Designing a Minibinder Against the Bacterial Protein CbiX

The surface of CbiX covered by this binder is made of helices and neighboring loops, with a small contribution from a strand. It combines aromatic and aliphatic side chains with histidines and charged groups. CbiX is a bacterial protein of cobalamin biosynthesis, and the sequence used here may be one domain of it.

Target sequence: MHTEKFLLIVDHGSKRPEAAAFLERLATQVATAKPDWQVRTAHLEICPPDIAEAIDRCVGDGAREIVIQPFFLLPGRHTREDIPAIAEAARVKHANCTIRVGAAIGEDDQMVEILVRRATALLAETS

The starting design was a helical minibinder of 67 residues that met the target through its first two helices.

Starting binder sequence: GYESADEVTDDFFDAVEEAGLSFEALIFVYLLFQQFYYYYEDGELSLEEFAENSFEALDAIYRAANQ

The predicted pose of the binder on its target:
């Protein structure tokens, strides 16, 4: 029953420390909103920790379930191929941990629903 | 012109720091910059297009945040 929820927020990575610092600020805000989640960050390339290393650390800290959420606006090779491949390798390495990969942020149905709701309301007013 | 994505990245991050944007504006700035960098890596944008799109997005967000 006590399954600790780990969220791993992943960006591309940058040599500029400001990018990593920003991702950490985002993770802190998510953790504030969900205090029962362990929120961590990782980078696909360029700076540490990379995704595989971050998953290893989460498992070492007791993770039985990890959700990897790409901090990417649109889908592409990284979100559809590269990150899932890293997750699959981690599943083999950590057989007792469930690892799931989320979609790019822009694939959320809520954006379309917001547009439809707003346009529908205005069209009904002017008919 | 720019000779590398590293040069664009350095200039871009320096400009972001100077702009003094709110946390909410920075979310969009970083998401857009990463998207353009990715398109450049994939060959969908030239280096010059990567730079132009990145700085145009920053300018648009800065102007929106200040009006």
């Amino acid at each position: 029953m006590h399954t600790e929820k780990f969220l791993l927020i992943v960006d591309h990575g940058s040599k500029r420390p400001e990018a990593a610092a920003f991702l950490e600020r985002l993770a802190t805000q998510v953790a504030t909103a969900k205090p029962d989640w362990q929120v961590r960050t990782a980078h696909l390339e360029i700076c540490p920790p990379d995704i595989a290393e971050a998953i290893d650390r989460c498992v070492g800290d007791g993770a039985r379930e990890i959700v990897i959420q790409p901090f990417f606006l649109l889908p592409g090779r990284h979100t559809r191929e590269d990150i899932p491949a890293i997750a699959e390798a981690a599943r083999v390495k950590h057989a007792n941990c469930t690892i799931r990969v989320g979609a790019a942020i822009g694939e959320d149905d809520q954006m379309v629903e917001i547009l439809v709701r707003r346009a529908t309301a205005l069209l009904a007013e002017t008919s | 012109g720019y000779e590398s994505a590293d040069e664009v990245t350095d200039d871009f991050f320096d400009a972001v720091e100077e702009a003094g944007l709110s946390f909410e504006a920075l979310i969009f700035v970083y998401l857009l910059f990463q998207q353009f960098y990715y398109y450049y890596e994939d060959g969908e944008l030239s280096l010059e297009e990567f730079a132009e799109n990145s700085f145009e997005a920053l300018d648009a967000i800065y102007r929106a945040a200040n009006q």

Structures and outcomes alike were computed rather than measured, with each effect found by comparing predicted interfaces. Every candidate was made by mutating the running best, initially the starting design, and was judged against it.

1. The first candidate changed F to S at position 13, E to Y at position 17 and E to A at position 41. Binder F13 had rested against target R16, E18 and A19. Binder E17 had touched the like-charged target E18, while binder E41 had hydrogen-bonded to target H12 near target E45. Computed binding went down sharply, and no reliable binding geometry emerged. Losing the phenyl ring may have outweighed any relief of charge repulsion, although the three effects could not be separated.

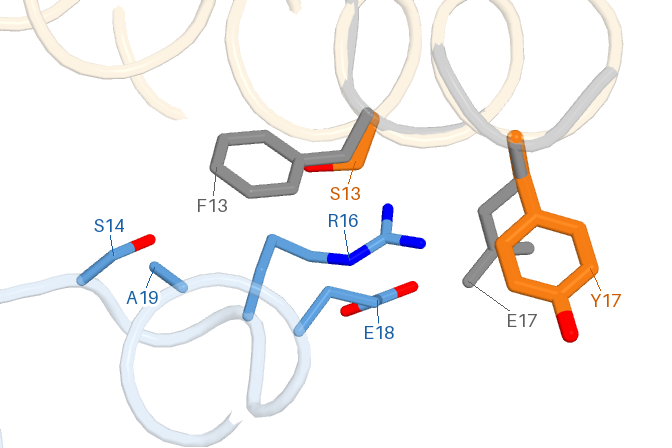
F to S at position 13 and E to Y at position 17, overlaid on the earlier pose near target S14, R16, E18 and A19, with old side chains gray, new ones orange and target residues blue. The close-ups each come from a single predicted structure, whose polar contacts are dashed; the text goes by what most predictions agree on, which may be fewer bonds.

2. This candidate combined E to D at position 17, F to E at position 23 and I to V at position 61. Binder E17 had lain beside target E18, and binder F23 had covered target F22, R25, L26 and Q29. Binder I61, in the third helix, had no consistent contact. The set was predicted to weaken binding, and the binder's placement became uncertain. A carboxylate facing the nonpolar target F22 and L26 was a plausible cause.

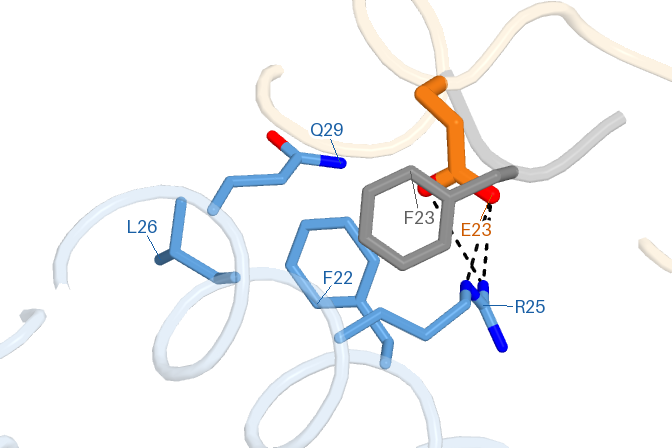
F to E at position 23, with target F22, R25, L26 and Q29.

3. Two tyrosines were replaced, Y to S at position 30 and Y to F at position 38. Binder Y30 had leaned on target F22. Binder Y38 had touched target R77 and H78 and hydrogen-bonded to the backbone of that arginine. Predicted affinity fell steeply, with no dependable model of the complex. Serine offers little packing surface and phenylalanine lacks a hydroxyl for hydrogen bonding, so either mutation could have contributed.

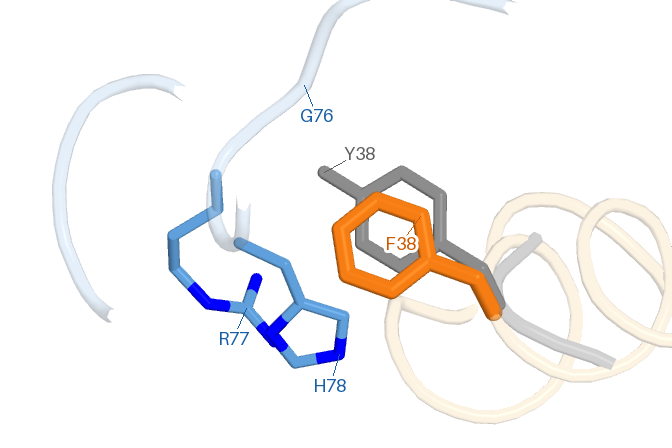
Y to F at position 38, overlaid on the earlier pose beside target G76, R77 and H78.

4. The next mutations were Y to F at position 30, where the tyrosine had met target F22, and E to H at position 41, where the glutamate had hydrogen-bonded to target H12. The pair was computed to be unfavorable, and the new contacts could not be established. Histidine might have been a poorer partner than a carboxylate for target H12, but the missing hydroxyl at position 30 could also have mattered.

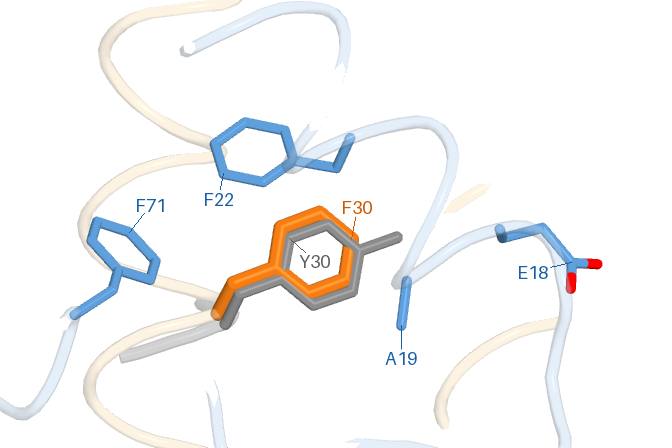
Y to F at position 30, with target E18, A19, F22 and F71.

5. Three conservative mutations came together: D to E at position 14, F to L at position 23 and V to I at position 29. Binder D14 had formed a salt bridge with target R16, binder F23 had covered the patch around target F22 and L26, and binder V29 had no regular partner. Computed binding went down, leaving the pose in doubt. Even similar side chains differ in reach and shape, which may have disturbed the salt bridge or the packing.

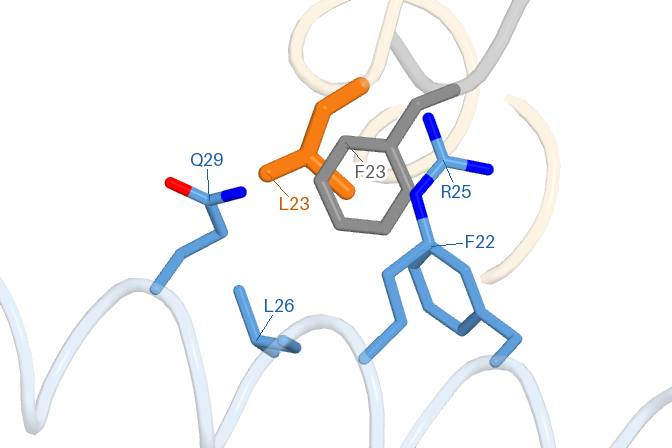
F to L at position 23, with target F22, R25, L26 and Q29.

6. This candidate changed E to Q at position 24 and A to D at position 25. Both lay in the binder's second helix, and neither had made lasting contact with the target. Predicted affinity rose, and the candidate became the running best. The new residues also stayed clear of the target, so contacts did not explain the gain. Moving a negative charge by one position may have acted indirectly, through the helix itself.

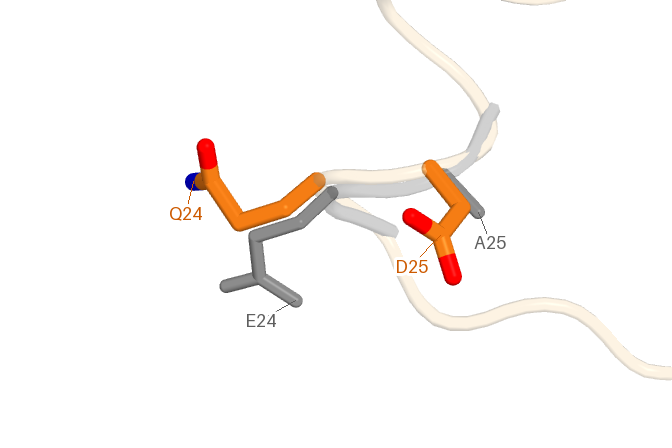
E to Q at position 24 and A to D at position 25, with no target residue near enough to be drawn.

7. Two aromatic residues were exchanged, F to Y at position 23 and Y to F at position 30. Both had touched target F22, and binder F23 had also reached target R25, L26 and Q29. The exchange was predicted to weaken binding. Binder F30 still met target F22, while binder Y23 lost target L26 but kept its other neighbors. The added hydroxyl may have drawn the ring away from that leucine, though neither mutation was tested alone.

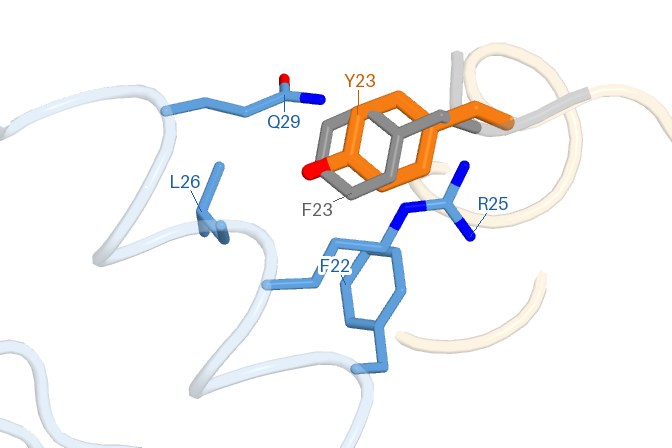
F to Y at position 23, with target F22, R25, L26 and Q29.

8. The mutations here were D to E at position 10 and Q to S at position 34. Binder D10 had held target R16 through a salt bridge and a backbone hydrogen bond. Binder Q34 had hydrogen-bonded to the backbone of target H12 and F71 while touching target H12 and F72. The result was computed to be strongly unfavorable. Binder E10 preserved both bonds and added packing against target R16, whereas binder S34 only grazed target F71. The likelier culprit was serine, apparently too short to reach the backbone groups that glutamine had bridged.

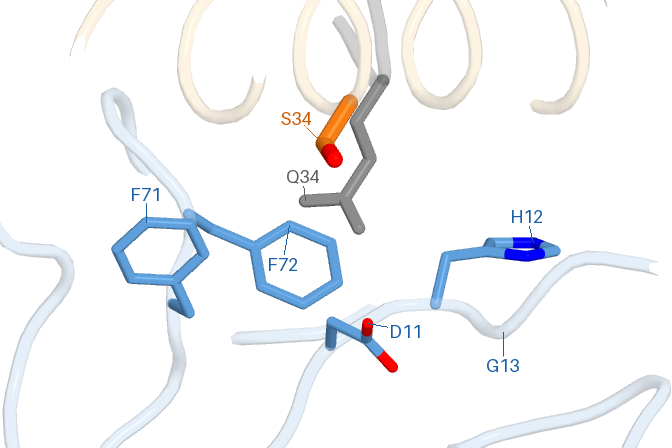
Q to S at position 34, with target D11, H12, G13, F71 and F72.

9. This candidate carried D to M at position 6, Y to L at position 37 and E to K at position 41. Binder D6 had brushed target K15, binder Y37 had lain against target H12, and binder E41 had hydrogen-bonded to the same histidine. Predicted affinity fell a long way, and no trustworthy pose was found. Although lysine might have complemented the nearby target E45, altering two partners of target H12 at once may have cost more.

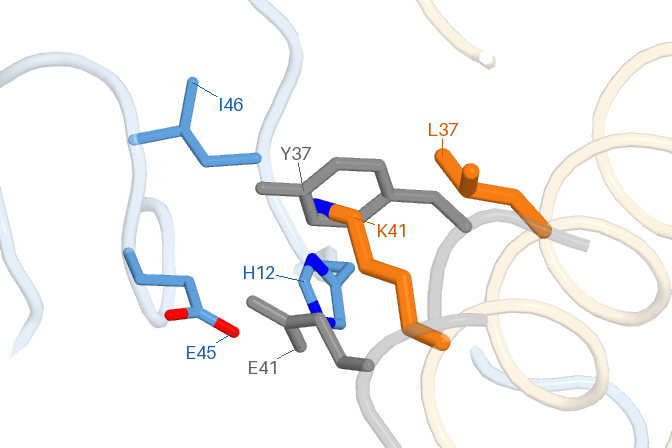
E to K at position 41 and Y to L at position 37, with target H12, E45 and I46.

10. A single mutation, F to N at position 13, replaced the ring that had rested on target R16, E18 and A19. Computed binding went down greatly, and the binder could no longer be placed with confidence. This time the loss belonged to one position. A small polar amide probably could not replace a broad ring lying over alanine and the carbon portions of two charged side chains.

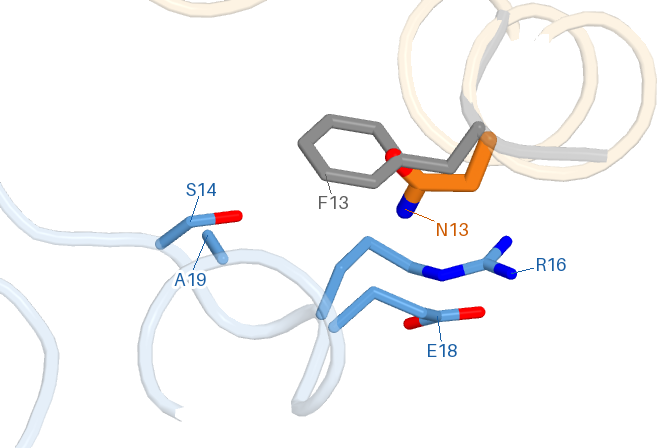
F to N at position 13, overlaid on the earlier pose near target S14, R16, E18 and A19.

11. Next came D to Y at position 14 and F to L at position 23. The aspartate had paired with target R16, and the phenylalanine had covered target F22, R25, L26 and Q29. The combination was predicted to weaken binding severely, and its contacts were unresolved. Candidate 5 had the same leucine but kept an acid at position 14 and lost less. This suggested a role for the salt bridge, although the candidates differed elsewhere too.

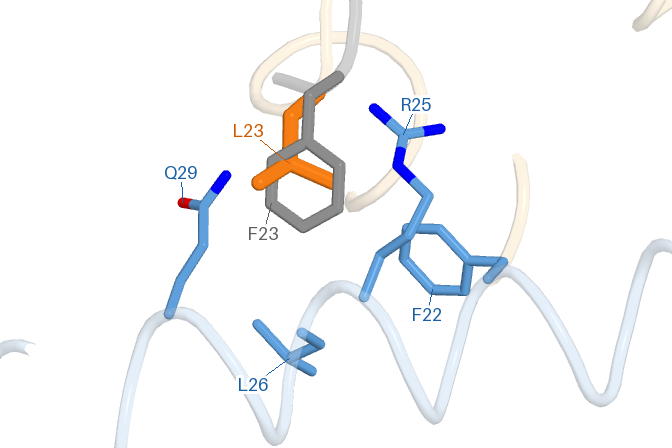
F to L at position 23, beside target F22, R25, L26 and Q29.

12. The sole mutation was Y to F at position 37, whose ring had pressed against target H12. Predicted affinity was essentially unchanged, and the running best was retained. Binder F37 made the same contact, suggesting that the ring supplied the packing and the hydroxyl added little.

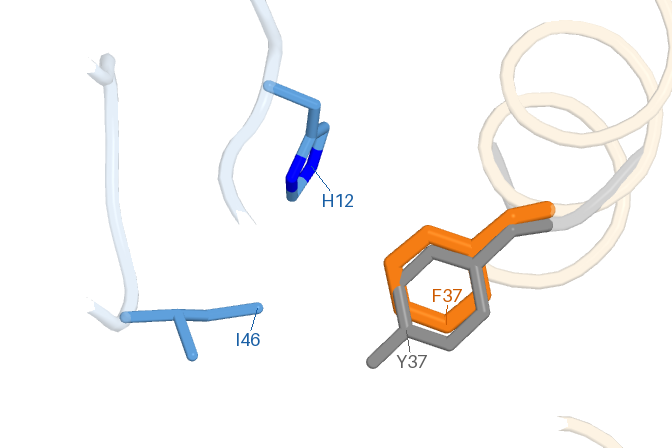
Y to F at position 37, with target H12 and I46.

13. This candidate combined F to E at position 23, I to V at position 27 and Q to M at position 34. Binder F23 had covered the patch around target F22, and binder I27 had touched target F22 and F71. Binder Q34 had bonded to the backbone of target H12 and F71. Computed binding went down markedly, without a credible pose. Each mutation offered a possible reason: charge on a nonpolar patch, reduced packing, or loss of the hydrogen-bonding amide.

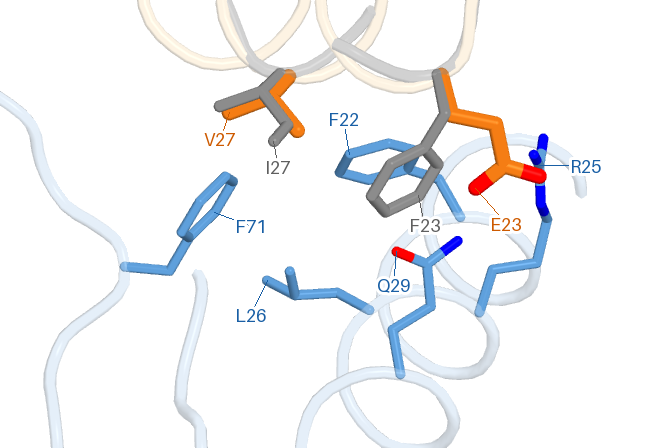
F to E at position 23 and I to V at position 27, overlaid on the earlier pose near target F22, R25, L26, Q29 and F71.

14. One mutation was made, Y to M at position 38. In the running best, this tyrosine had packed only against target H78. The mutation was predicted to strengthen binding greatly and was carried forward. Binder M38 kept that contact and also reached target H12 and F72, while binder E17 gained packing against target E18. A flexible nonpolar chain probably fitted among these target rings better than the rigid tyrosine had.

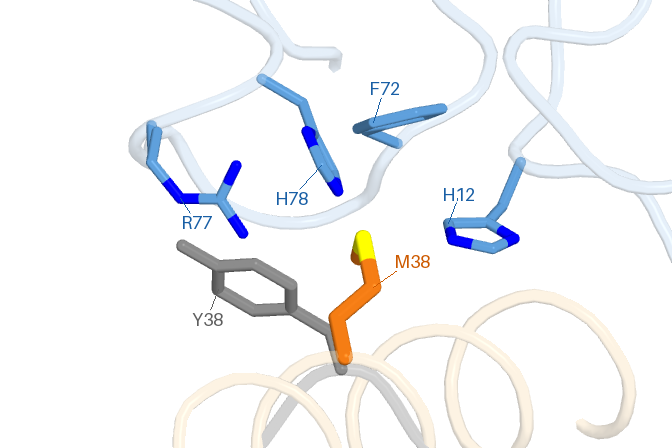
Y to M at position 38, with target H12, F72, R77 and H78.

15. The mutations were F to E at position 13 and Q to L at position 34. Binder F13 had lain over target R16, E18 and A19, and binder Q34 had hydrogen-bonded to the backbone of target H12 and F71. The pair was computed to be highly unfavorable, and no firm pose was obtained. Glutamate would place a like charge near target E18, and leucine has no side-chain group for hydrogen bonding, so both may have hurt.

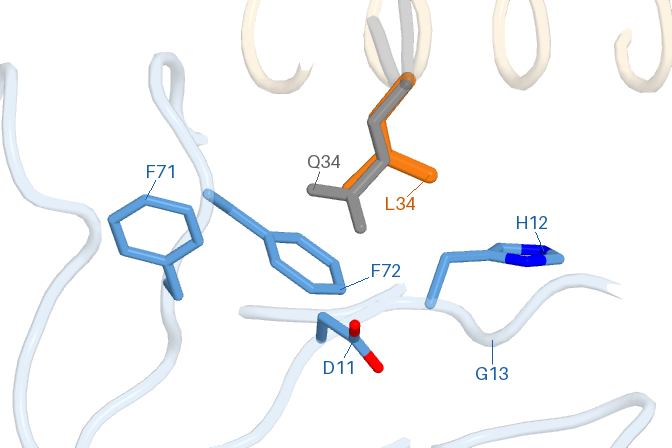
Q to L at position 34, overlaid on the earlier pose near target D11, H12, G13, F71 and F72.

16. This candidate changed Y to N at position 30, M to L at position 38 and Y to L at position 39. Binder Y30 had touched target F22, binder M38 had met target H12, F72 and H78, and binder Y39 had skimmed target L74. Computed binding went up, giving a new running best. Binder N30 still touched target F22, binder L38 kept target H12 and F72, and binder L39 had no persistent contact. Binder E41 lost its hydrogen bond to target H12 but gained a salt bridge with target R77, and binder Q34 lost contact with target F72. The new charge pair may have helped, but no single mutation could be credited.

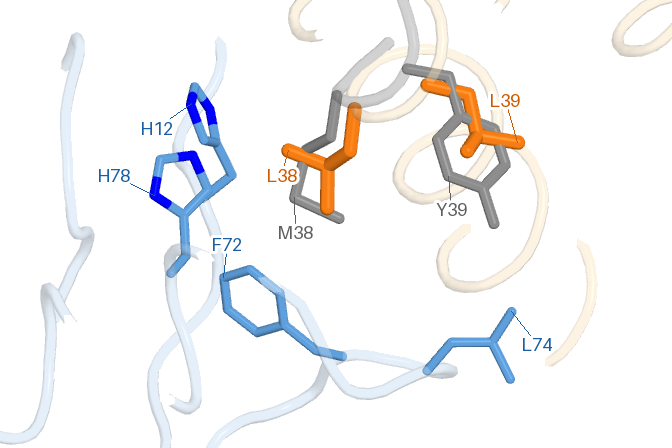
M to L at position 38 and Y to L at position 39, with target H12, F72, L74 and H78.

17. The mutation F to L at position 23 was now made alone, replacing the ring over target F22, R25, L26 and Q29. Predicted affinity fell. Binder L23 kept these neighbors except target L26, which binder I27 now touched. Farther along the helix, binder Y37 lost target H12 and binder E41 lost a hydrogen bond to target H78. Like tyrosine in candidate 7, leucine missed target L26, suggesting that phenylalanine's shape suited the patch and helped seat the whole helix.

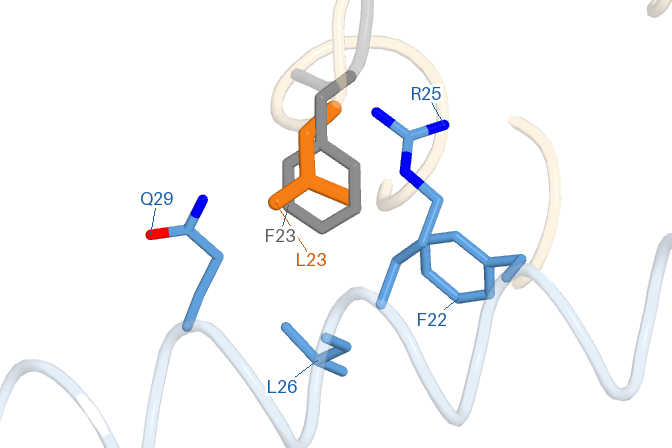
F to L at position 23, shown against target F22, R25, L26 and Q29.

18. Another single mutation, L to R at position 32, replaced a residue that had only lightly touched target L73. It was predicted to weaken binding substantially. Binder R32 found no stable partner, and binder Q35 lost its hydrogen bond to the backbone of target L74. A long charged side chain may have disturbed the fit against this nonpolar loop or the binder's own packing.

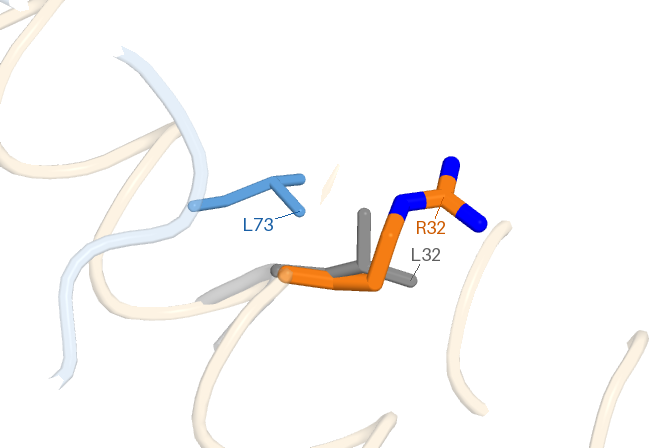
L to R at position 32, with target L73.

19. This candidate combined F to I at position 13, N to Y at position 30 and L to I at position 31. Binder F13 had rested on target R16, E18 and A19, binder N30 on target F22, and binder L31 on target F71, F72 and L73. Computed binding went down steeply, and the arrangement of the complex was uncertain. Tyrosine had occupied position 30 in earlier well-defined complexes, so suspicion fell more on the isoleucines, whose branching near the backbone may have spoiled the packing.

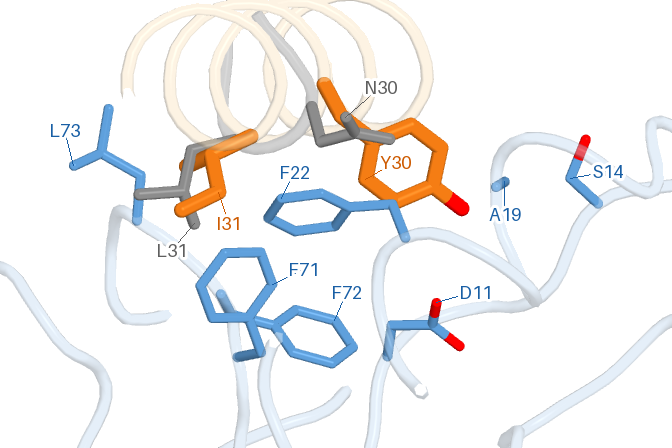
L to I at position 31 and N to Y at position 30, overlaid on the earlier pose near target A19, F22, F71, F72 and L73.

The best design overall was candidate 16, which incorporated the steps taken in candidates 6 and 14. It differed from the start by E to Q at position 24, A to D at position 25, Y to N at position 30, Y to L at position 38 and Y to L at position 39. Its computed binding was far stronger than that of the starting design, and its interface was predicted with confidence.

Final binder sequence: GYESADEVTDDFFDAVEEAGLSFQDLIFVNLLFQQFYLLYEDGELSLEEFAENSFEALDAIYRAANQ

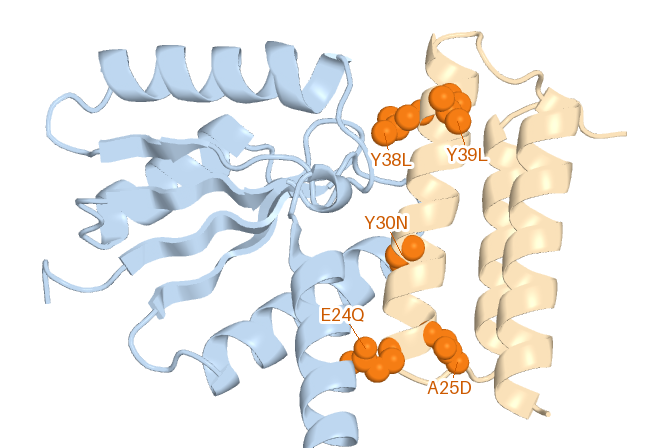
The whole final complex, with the target pale blue, the binder pale orange and side chains that differ from the start as orange spheres.

For this target, the predictions favored phenylalanine at binder position 13, over target R16, E18 and A19, and at position 23, over target F22 and L26. Binder L26, I27 and L31 continued the nonpolar surface across target F22, F71, F72 and L73, though none was varied alone. Position 38 favored an aliphatic side chain against target H12 and F72: methionine gave a large predicted gain over tyrosine, and the best design had leucine. Position 37 accepted either tyrosine or phenylalanine, and position 30 could do without a ring in the final combination.

The favored polar contacts came from glutamines at binder positions 34 and 35, which bonded to the backbone of the target's loops, and from acids at positions 10 and 14 facing target R16 and at 41 and 42 facing target R77. Support for these came from the modelled contacts and from combined mutations. The predictions argued most directly against asparagine at position 13, leucine at position 23 and arginine at position 32. More broadly, every candidate that replaced binder F13, F23 or Q34 was predicted to bind more weakly.